# Fitting an antibody to a greasy, charged surface

The site in question on this DUF551 domain-containing protein from Acinetobacter mixes hydrophobic side chains with acids and bases, mostly on loops. An antibody has to cover the greasy parts while accommodating polar neighbours that are otherwise comfortable in water.

The target sequence: MSEWISVKDQLPDDGEKVLVFILDTIACAEKDKVFGFIDVLTGEALRSDLITHWRPQVEPPKPKNLIDSFIADGGFDKAINEVK

The starting antibody Fv: VH: QVQLQQSDAELVKPGASVKISCKASGYTFTNHNIHWAKQKPEQGLEWIGYINPRNGQTKYNEKFKGKATLTADKSSSTAYMQLNSLTSEDSAVYFCKRFPEDHWGQGTTLTVSS VL: DIQMTQSPASLSVSVGETVTITCRASENVYNDLAWYQQKQGKSPQLLVYAASNLADGVPSRFSGSGSGTQYSLKINSLQSEDFGSYYCQHFVSLPWTFGGGTRLEIK

Co-folded model of the target and the binder:
Amino acid sequence: MSEWISVKDQLPDDGEKVLVFILDTIACAEKDKVFGFIDVLTGEALRSDLITHWRPQVEPPKPKNLIDSFIADGGFDKAINEVK
Amino acid sequence: QVQLQQSDAELVKPGASVKISCKASGYTFTNHNIHWAKQKPEQGLEWIGYINPRNGQTKYNEKFKGKATLTADKSSSTAYMQLNSLTSEDSAVYFCKRFPEDHWGQGTTLTVSS
Amino acid sequence: DIQMTQSPASLSVSVGETVTITCRASENVYNDLAWYQQKQGKSPQLLVYAASNLADGVPSRFSGSGSGTQYSLKINSLQSEDFGSYYCQHFVSLPWTFGGGTRLEIK
């Protein structure tokens, strides 16, 4: 079974952030009761007639910690001063 | 609770500029575009444009390009509309609105008079 | 730009009557149309979205209909609190133009 869900079969809950398949590409959108799917980056409503499928949003990457950043800057002394 | 609080009414002379503010609260300011509309007394509404507070992107009704400039300040959660080279035709009530939900500011009355 | 022609511009009616307000678009708006109510001195409030869906809290005496270029807002059994102005707006393409408005006055 495909992890993509047809908009004809089911819609996400209002307020849910999802990935949508639109014009042979993928966009991140938020489901809105009134306007359908809102592009997360532009804040604009996507044309609902161009969206065929959606799926749950993927987990974002983990943030780097401060010690990794200060080691990349080349400083044992800096890493010690920034350890919290 | 979502709230958009606009700045107070303005009385200004022709040729001046004015900056109307729209302070947002009750939600994450950068997650929603802010739209602006003009309503002349006893007349209908005109859509002016919007700003995306996340990245500063704007889109304008062609009628208001050069007249209106939309900005946003993330640190104060405030959107602004500047109106330039004011004439009596700019006298109106101006509204900000959060998109997509139906949350409007209370309106700011601008009177341009000599 | 898509022009929205709203009629009538004003209407004087009695409580209990039925009112129909129309918007004609200069081109297809594909049901991407909303109706707003505005009380004097207040900001607009959404009544109908996507041509026919009532917004939360809107009384069932309001209904929207239409398709293509022709849309209507109907108010059955008018109440005194329905006094005010009504506007349509499309959301198909920028600019998102409004209709010219309808002022509804209660006799």

All structures and binding changes here are computed predictions, not laboratory observations. Numbering runs sequentially along each chain and follows no antibody scheme. Each design is made from, and compared with, the best so far, called the baseline.

## The hydrophobic patch and its neighbours

The first design changes F to A at heavy position 99, in CDR-H3, where the ring rests against target F35 and I38. In the prediction, this mutation hurts binding badly. No reliable bound arrangement emerges, but a likely explanation is that a methyl group cannot cover the hydrophobic surface that the ring does.

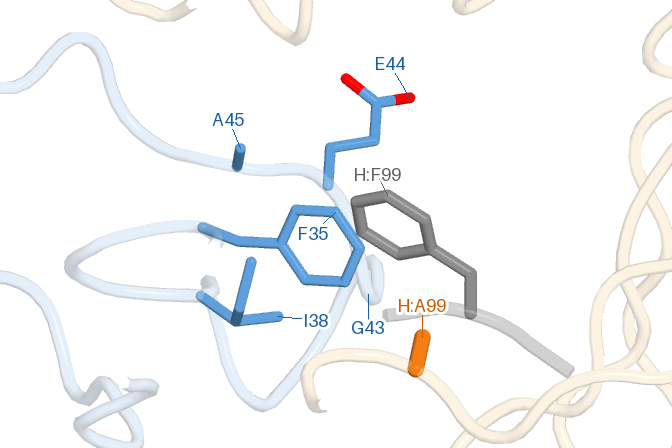
F to A at heavy 99, with the old side chain gray, the new one orange, and target F35, I38 and G43 to A45 blue. These views use one predicted model apiece and draw its polar contacts as dashes; a bond that most other predictions lack is treated as absent in the text.

Next, F to V at heavy position 99 comes with Y to P at light position 49, a framework residue lying against target K33 and V34. What the pair does is sharply reduce predicted binding. The model cannot place the antibody with confidence. Both mutations remove an aromatic ring, and proline may also distort the backbone, so neither can be singled out.

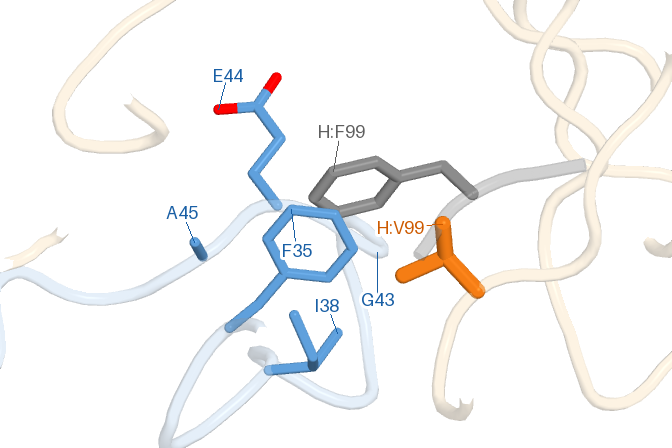
F to V at heavy 99, beside target F35, I38 and G43 to A45.

In CDR-H2, N to A at heavy position 52 removes an amide that hydrogen bonds to the backbone of target L41 and T42. Our model suggests that this hinders recognition of the target. The new geometry is uncertain, but alanine's side chain cannot form those bonds, which may help position the target loop.

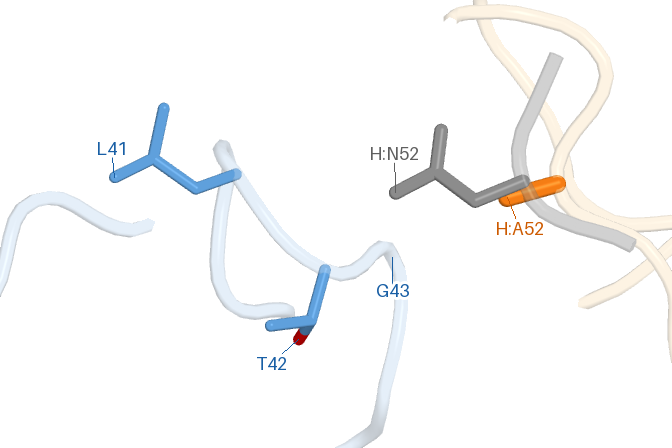
N to A at heavy 52, near target L41, T42 and G43.

Y to N at light position 49 changes only the ring that meets target K33 and V34. Evaluated computationally, it hurts binding severely, leaving no dependable complex. Asparagine is probably too short and polar to cover the valine and the hydrocarbon stem of the lysine.

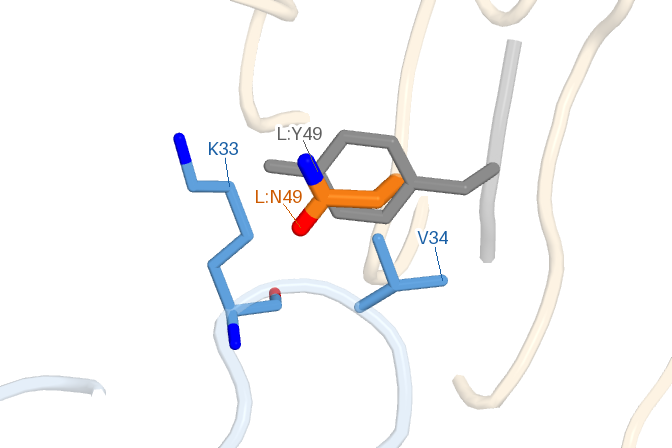
Y to N at light 49, with target K33 and V34.

N to D at heavy position 55 puts a charge on a CDR-H2 residue that just grazes target L41. Basically, this leaves predicted binding as it was. The aspartate makes no lasting contact, suggesting a position too peripheral for the charge to matter. The starting antibody remains the baseline.

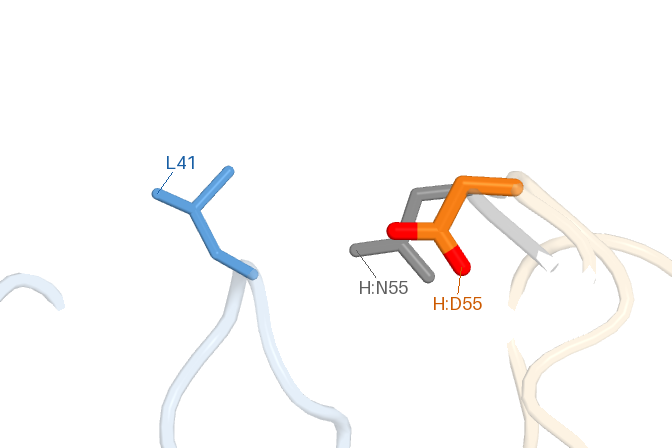
N to D at heavy 55, next to target L41.

## Aromatic rings around target E44 and F35

One design combines Y to G at heavy position 50 with F to L at heavy position 99. The CDR-H2 tyrosine leans on target E44 and hydrogen bonds to it, while the phenylalanine covers target F35 and I38. The model suggests that the pair greatly hinders recognition, and it settles on no clear complex. Glycine may leave a cavity and leucine may fit poorly where a flat ring sat, but their effects cannot be separated.

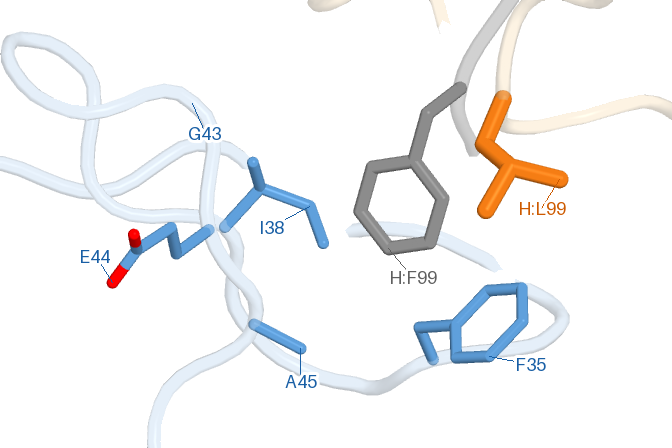
F to L at heavy 99, laid onto the earlier design's pose near target F35, I38 and G43 to A45.

Y to F at heavy position 50 keeps the ring against target E44 and removes the hydrogen-bonding hydroxyl. When evaluated, this helps predicted binding, and the design becomes the baseline. The phenylalanine still rests on target E44. The contacts do not explain why giving up the bond is favorable here.

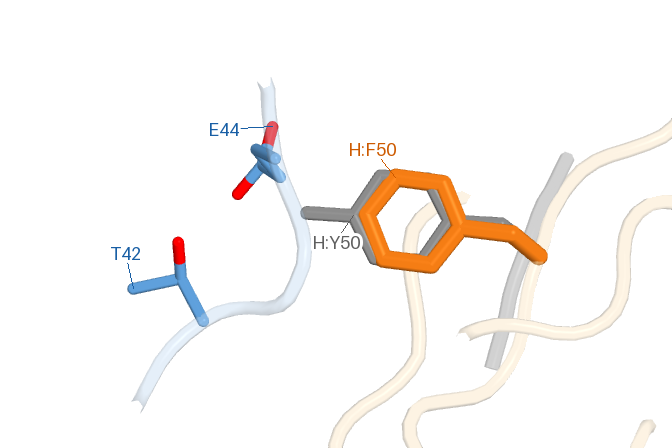
Y to F at heavy 50, beside target T42 and E44.

F to Y at light position 91 adds a hydroxyl to a CDR-L3 ring touching target F35. This leaves modelled binding about where it was, and it is not kept. The ring retains its partner. Elsewhere, heavy F99 reaches target A45, light Y30 meets target D49, and light D32 hydrogen bonds to target S48, so extra contacts need not mean a better design.

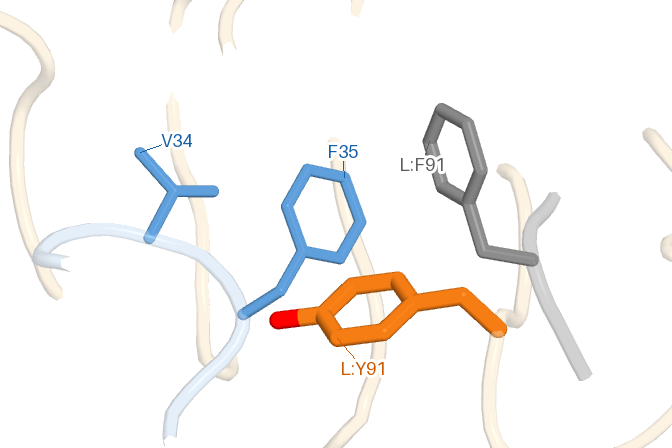
F to Y at light 91, with target V34 and F35.

## CDR-H3 and the polar rim

P to E at heavy position 100 replaces a proline nestled against target D32, F35 and I38. Our model suggests that this strongly hinders recognition, and it offers no trustworthy placement. The loop plausibly loses both a snug fit and proline's backbone constraint, with repulsion from target D32 perhaps adding to the cost.

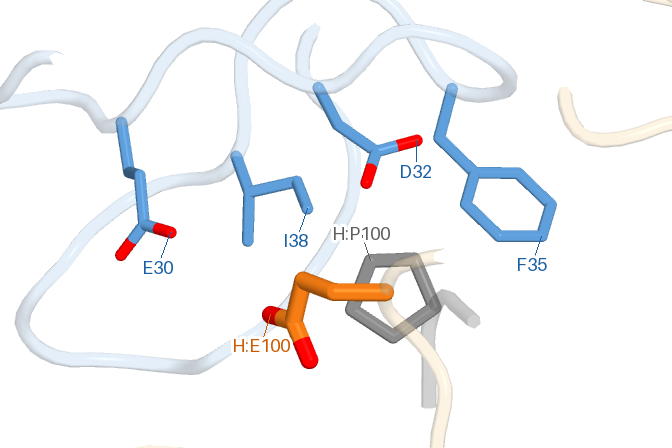
P to E at heavy 100, among target E30, D32, F35 and I38.

The next design pairs Q to N at heavy position 57, in CDR-H2, with D to Q at light position 32, in CDR-L1. Neither original residue touches the target consistently. In the computed evaluation, the pair hurts binding badly. No convincing complex forms, and the baseline contacts offer no explanation.

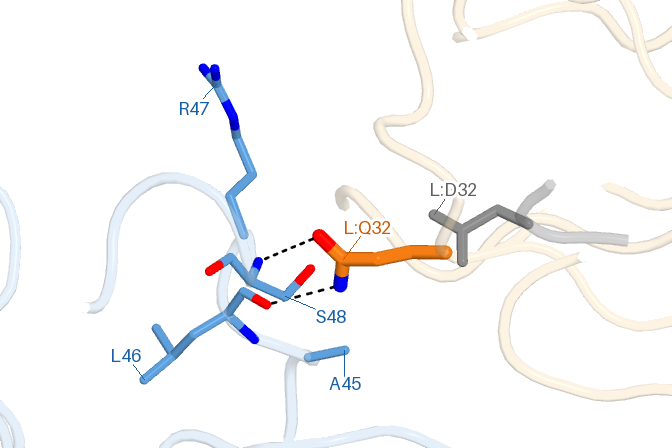
D to Q at light 32, near target A45, L46, R47 and S48.

D to Q at light position 32 now comes alone, swapping an acid with no steady target partner for a longer, neutral amide. What it does is greatly reduce expected binding, again without a reliable structure. This mutation is thus enough to cause a large loss on this baseline, though the reason remains unclear.

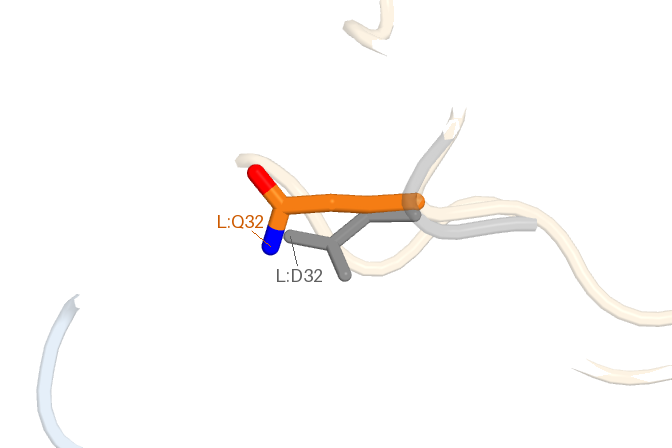
D to Q at light 32, laid onto the earlier design's pose, with no target residue close enough to draw.

E to K at heavy position 101 is then combined with D to Q at light position 32. The CDR-H3 glutamate sits near another negative charge, target D32, while the light aspartate has no regular partner. The model suggests that this pair enhances recognition, and both mutations enter the baseline.

Heavy K101 forms salt bridges with target D14 and D32, and light Q32 hydrogen bonds to target D49. Packing also appears between heavy F99 and target A45, light Y30 and target D49, and light L46 and target V34. Only the lysine distinguishes this design from the previous one, so turning repulsion into attraction probably drives the reversal. Whether the glutamine adds anything is unknown, since the lysine is not tested without it.

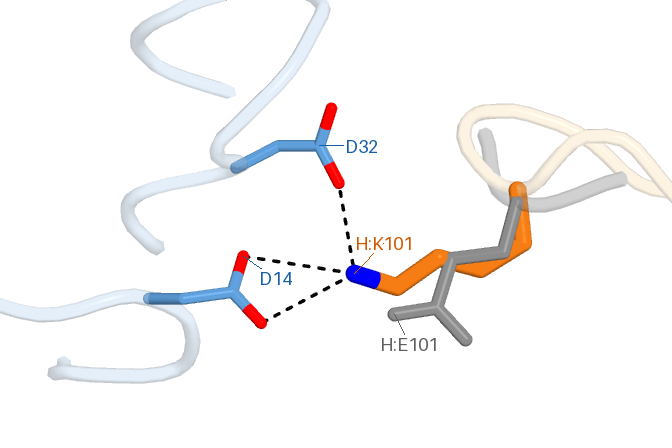
E to K at heavy 101, with target D14 and D32.

## The heavy chain from CDR-H2 to CDR-H3

Q to N at heavy position 57 shortens a side chain that now brushes target T42. On evaluation, it neither helps nor hurts predicted binding, and glutamine stays. The asparagine has no persistent contact, which suggests that the glancing touch is worth little.

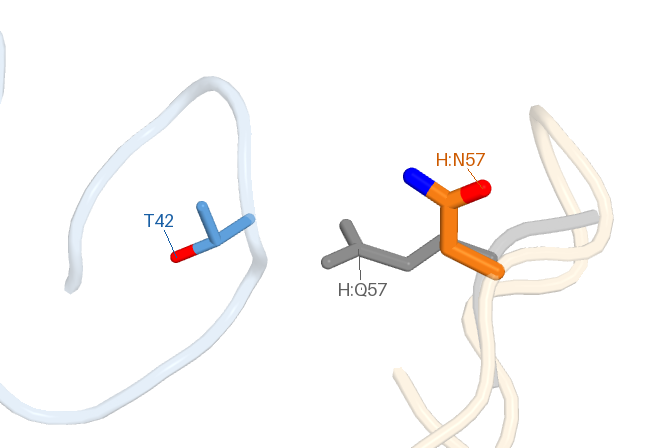
Q to N at heavy 57, beside target T42.

F to Y at heavy position 50 returns the hydroxyl to the ring resting on target E44. The effect is to boost modelled binding, and tyrosine rejoins the baseline. The hydrogen bond to target E44 returns, while heavy F99 loses contact with that residue. Light Y30 gains a hydrogen bond to target R47, and light Q32 lies against that arginine and bonds to the backbone of target L46.

The opposite swap was favored earlier, so the hydroxyl's value appears to depend on context. Perhaps heavy K101 and light Q32 seat the target in a way that suits it.

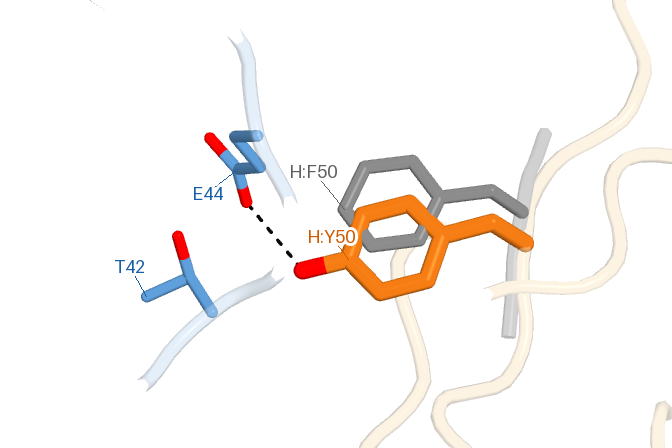
F to Y at heavy 50, with target T42 and E44.

P to K at heavy position 100 puts a positive charge where proline meets target D32, F35 and I38. Our model suggests that this severely hinders recognition, with no well-defined complex. Since both charges fare poorly here, proline's compact shape and rigidity probably matter more than pairing with the nearby acid.

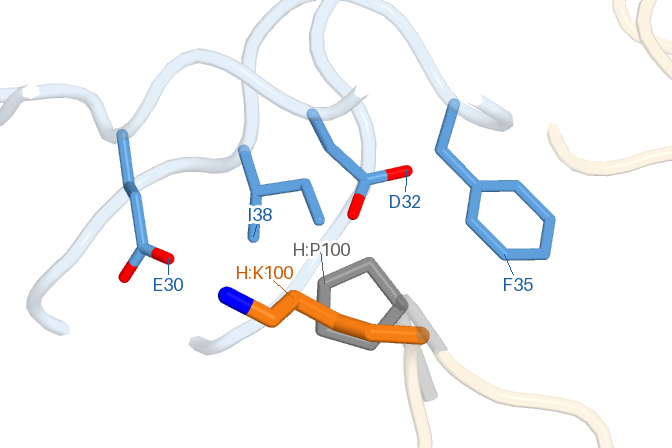
P to K at heavy 100, among target E30, D32, F35 and I38.

## CDR-L1 and the stretch around target S48

Y to A at light position 30 comes with F to Y at light position 91. Light Y30 hydrogen bonds to target R47 and lies against both it and target D49, while light F91 touches target F35. Evaluated together, the mutations help predicted binding, and both are carried forward.

The backbone of light A30 hydrogen bonds to target S48, and the residue still touches target D49. Light Y91 stays on target F35, joined by heavy D102, while light L46 loses target V34. A smaller side chain may let CDR-L1 approach more closely. Still, light Y91 was neutral only on an earlier baseline, so alanine cannot take sole credit.

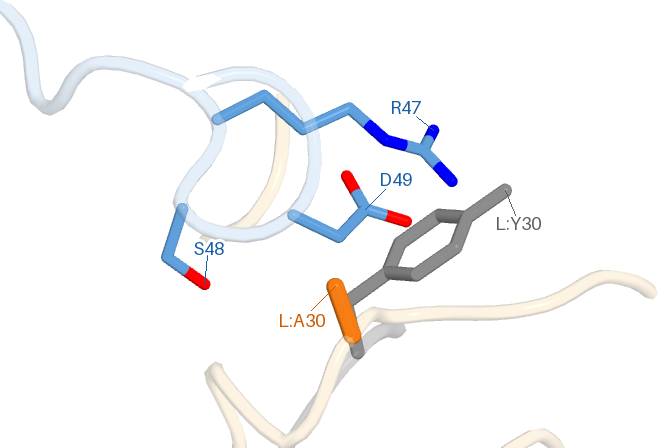
Y to A at light 30, near target R47, S48 and D49.

N to L at heavy position 52 is paired with Q to N at light position 32. Heavy N52 now only skims target L41 and T42. Light Q32 rests against target R47 and S48, hydrogen bonding to the backbone of target L46 and S48 and to the serine side chain. What the pair does is cut predicted binding sharply, so neither is kept.

Heavy L52 touches target T42, and heavy N33 gains a bond to the backbone of target G43. However, light N32 holds no stable contact, light A30 loses its bond to target S48, and heavy D102 leaves target F35. Asparagine may be too short to sustain the glutamine's network, though the leucine could share the blame.

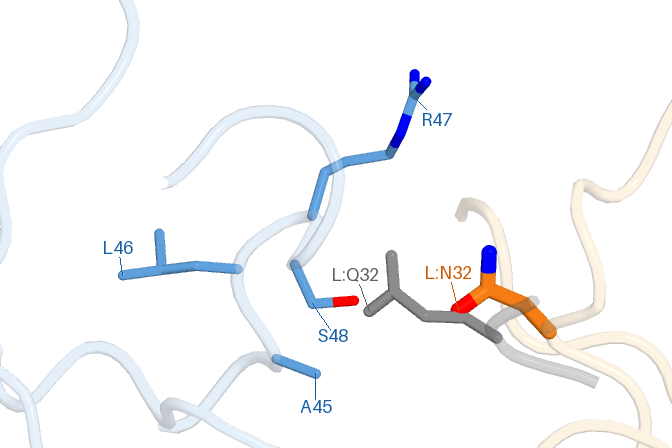
Q to N at light 32, with target A45, L46, R47 and S48.

## The interface as a whole

The best design carries E to K at heavy 101, Y to A at light 30, D to Q at light 32 and F to Y at light 91. It is predicted to bind far better than the start, with a confidently modelled interface.

Its sequence: VH: QVQLQQSDAELVKPGASVKISCKASGYTFTNHNIHWAKQKPEQGLEWIGYINPRNGQTKYNEKFKGKATLTADKSSSTAYMQLNSLTSEDSAVYFCKRFPKDHWGQGTTLTVSS VL: DIQMTQSPASLSVSVGETVTITCRASENVANQLAWYQQKQGKSPQLLVYAASNLADGVPSRFSGSGSGTQYSLKINSLQSEDFGSYYCQHYVSLPWTFGGGTRLEIK

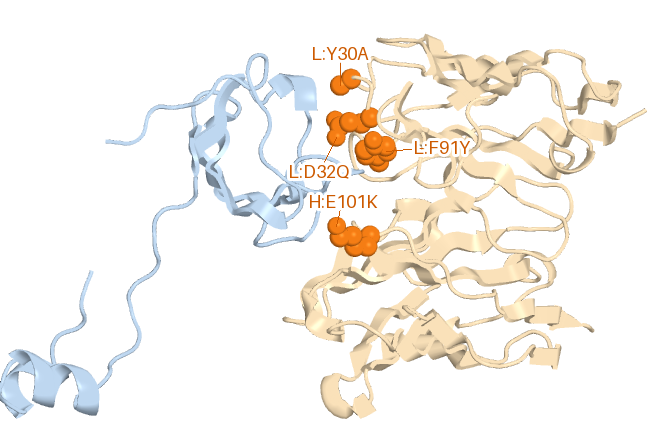
The whole final complex, with the target pale blue, the antibody pale orange and side chains that differ from the start as orange spheres.

The predictions favor a hydrophobic center, with heavy F99 and P100 on target F35 and I38, an aromatic ring at light 91, and light Y49 against target V34. Around it they favor complementary charges: heavy K101 for target D14 and D32, heavy K59 for target E44, and light D56 for target K33, although the latter two pairings are untested by mutation.

With heavy K101 present, the preferred rim has tyrosine at heavy 50 bonding to target E44, glutamine at light 32 reaching target L46 to S48, and a small residue at light 30 alongside light Y91. These choices are best treated as a set. The predictions argue against shrinking heavy F99 or light Y49, putting either charge at heavy 100, stripping the amide from heavy 52, or introducing light Q32 while heavy 101 is still acidic.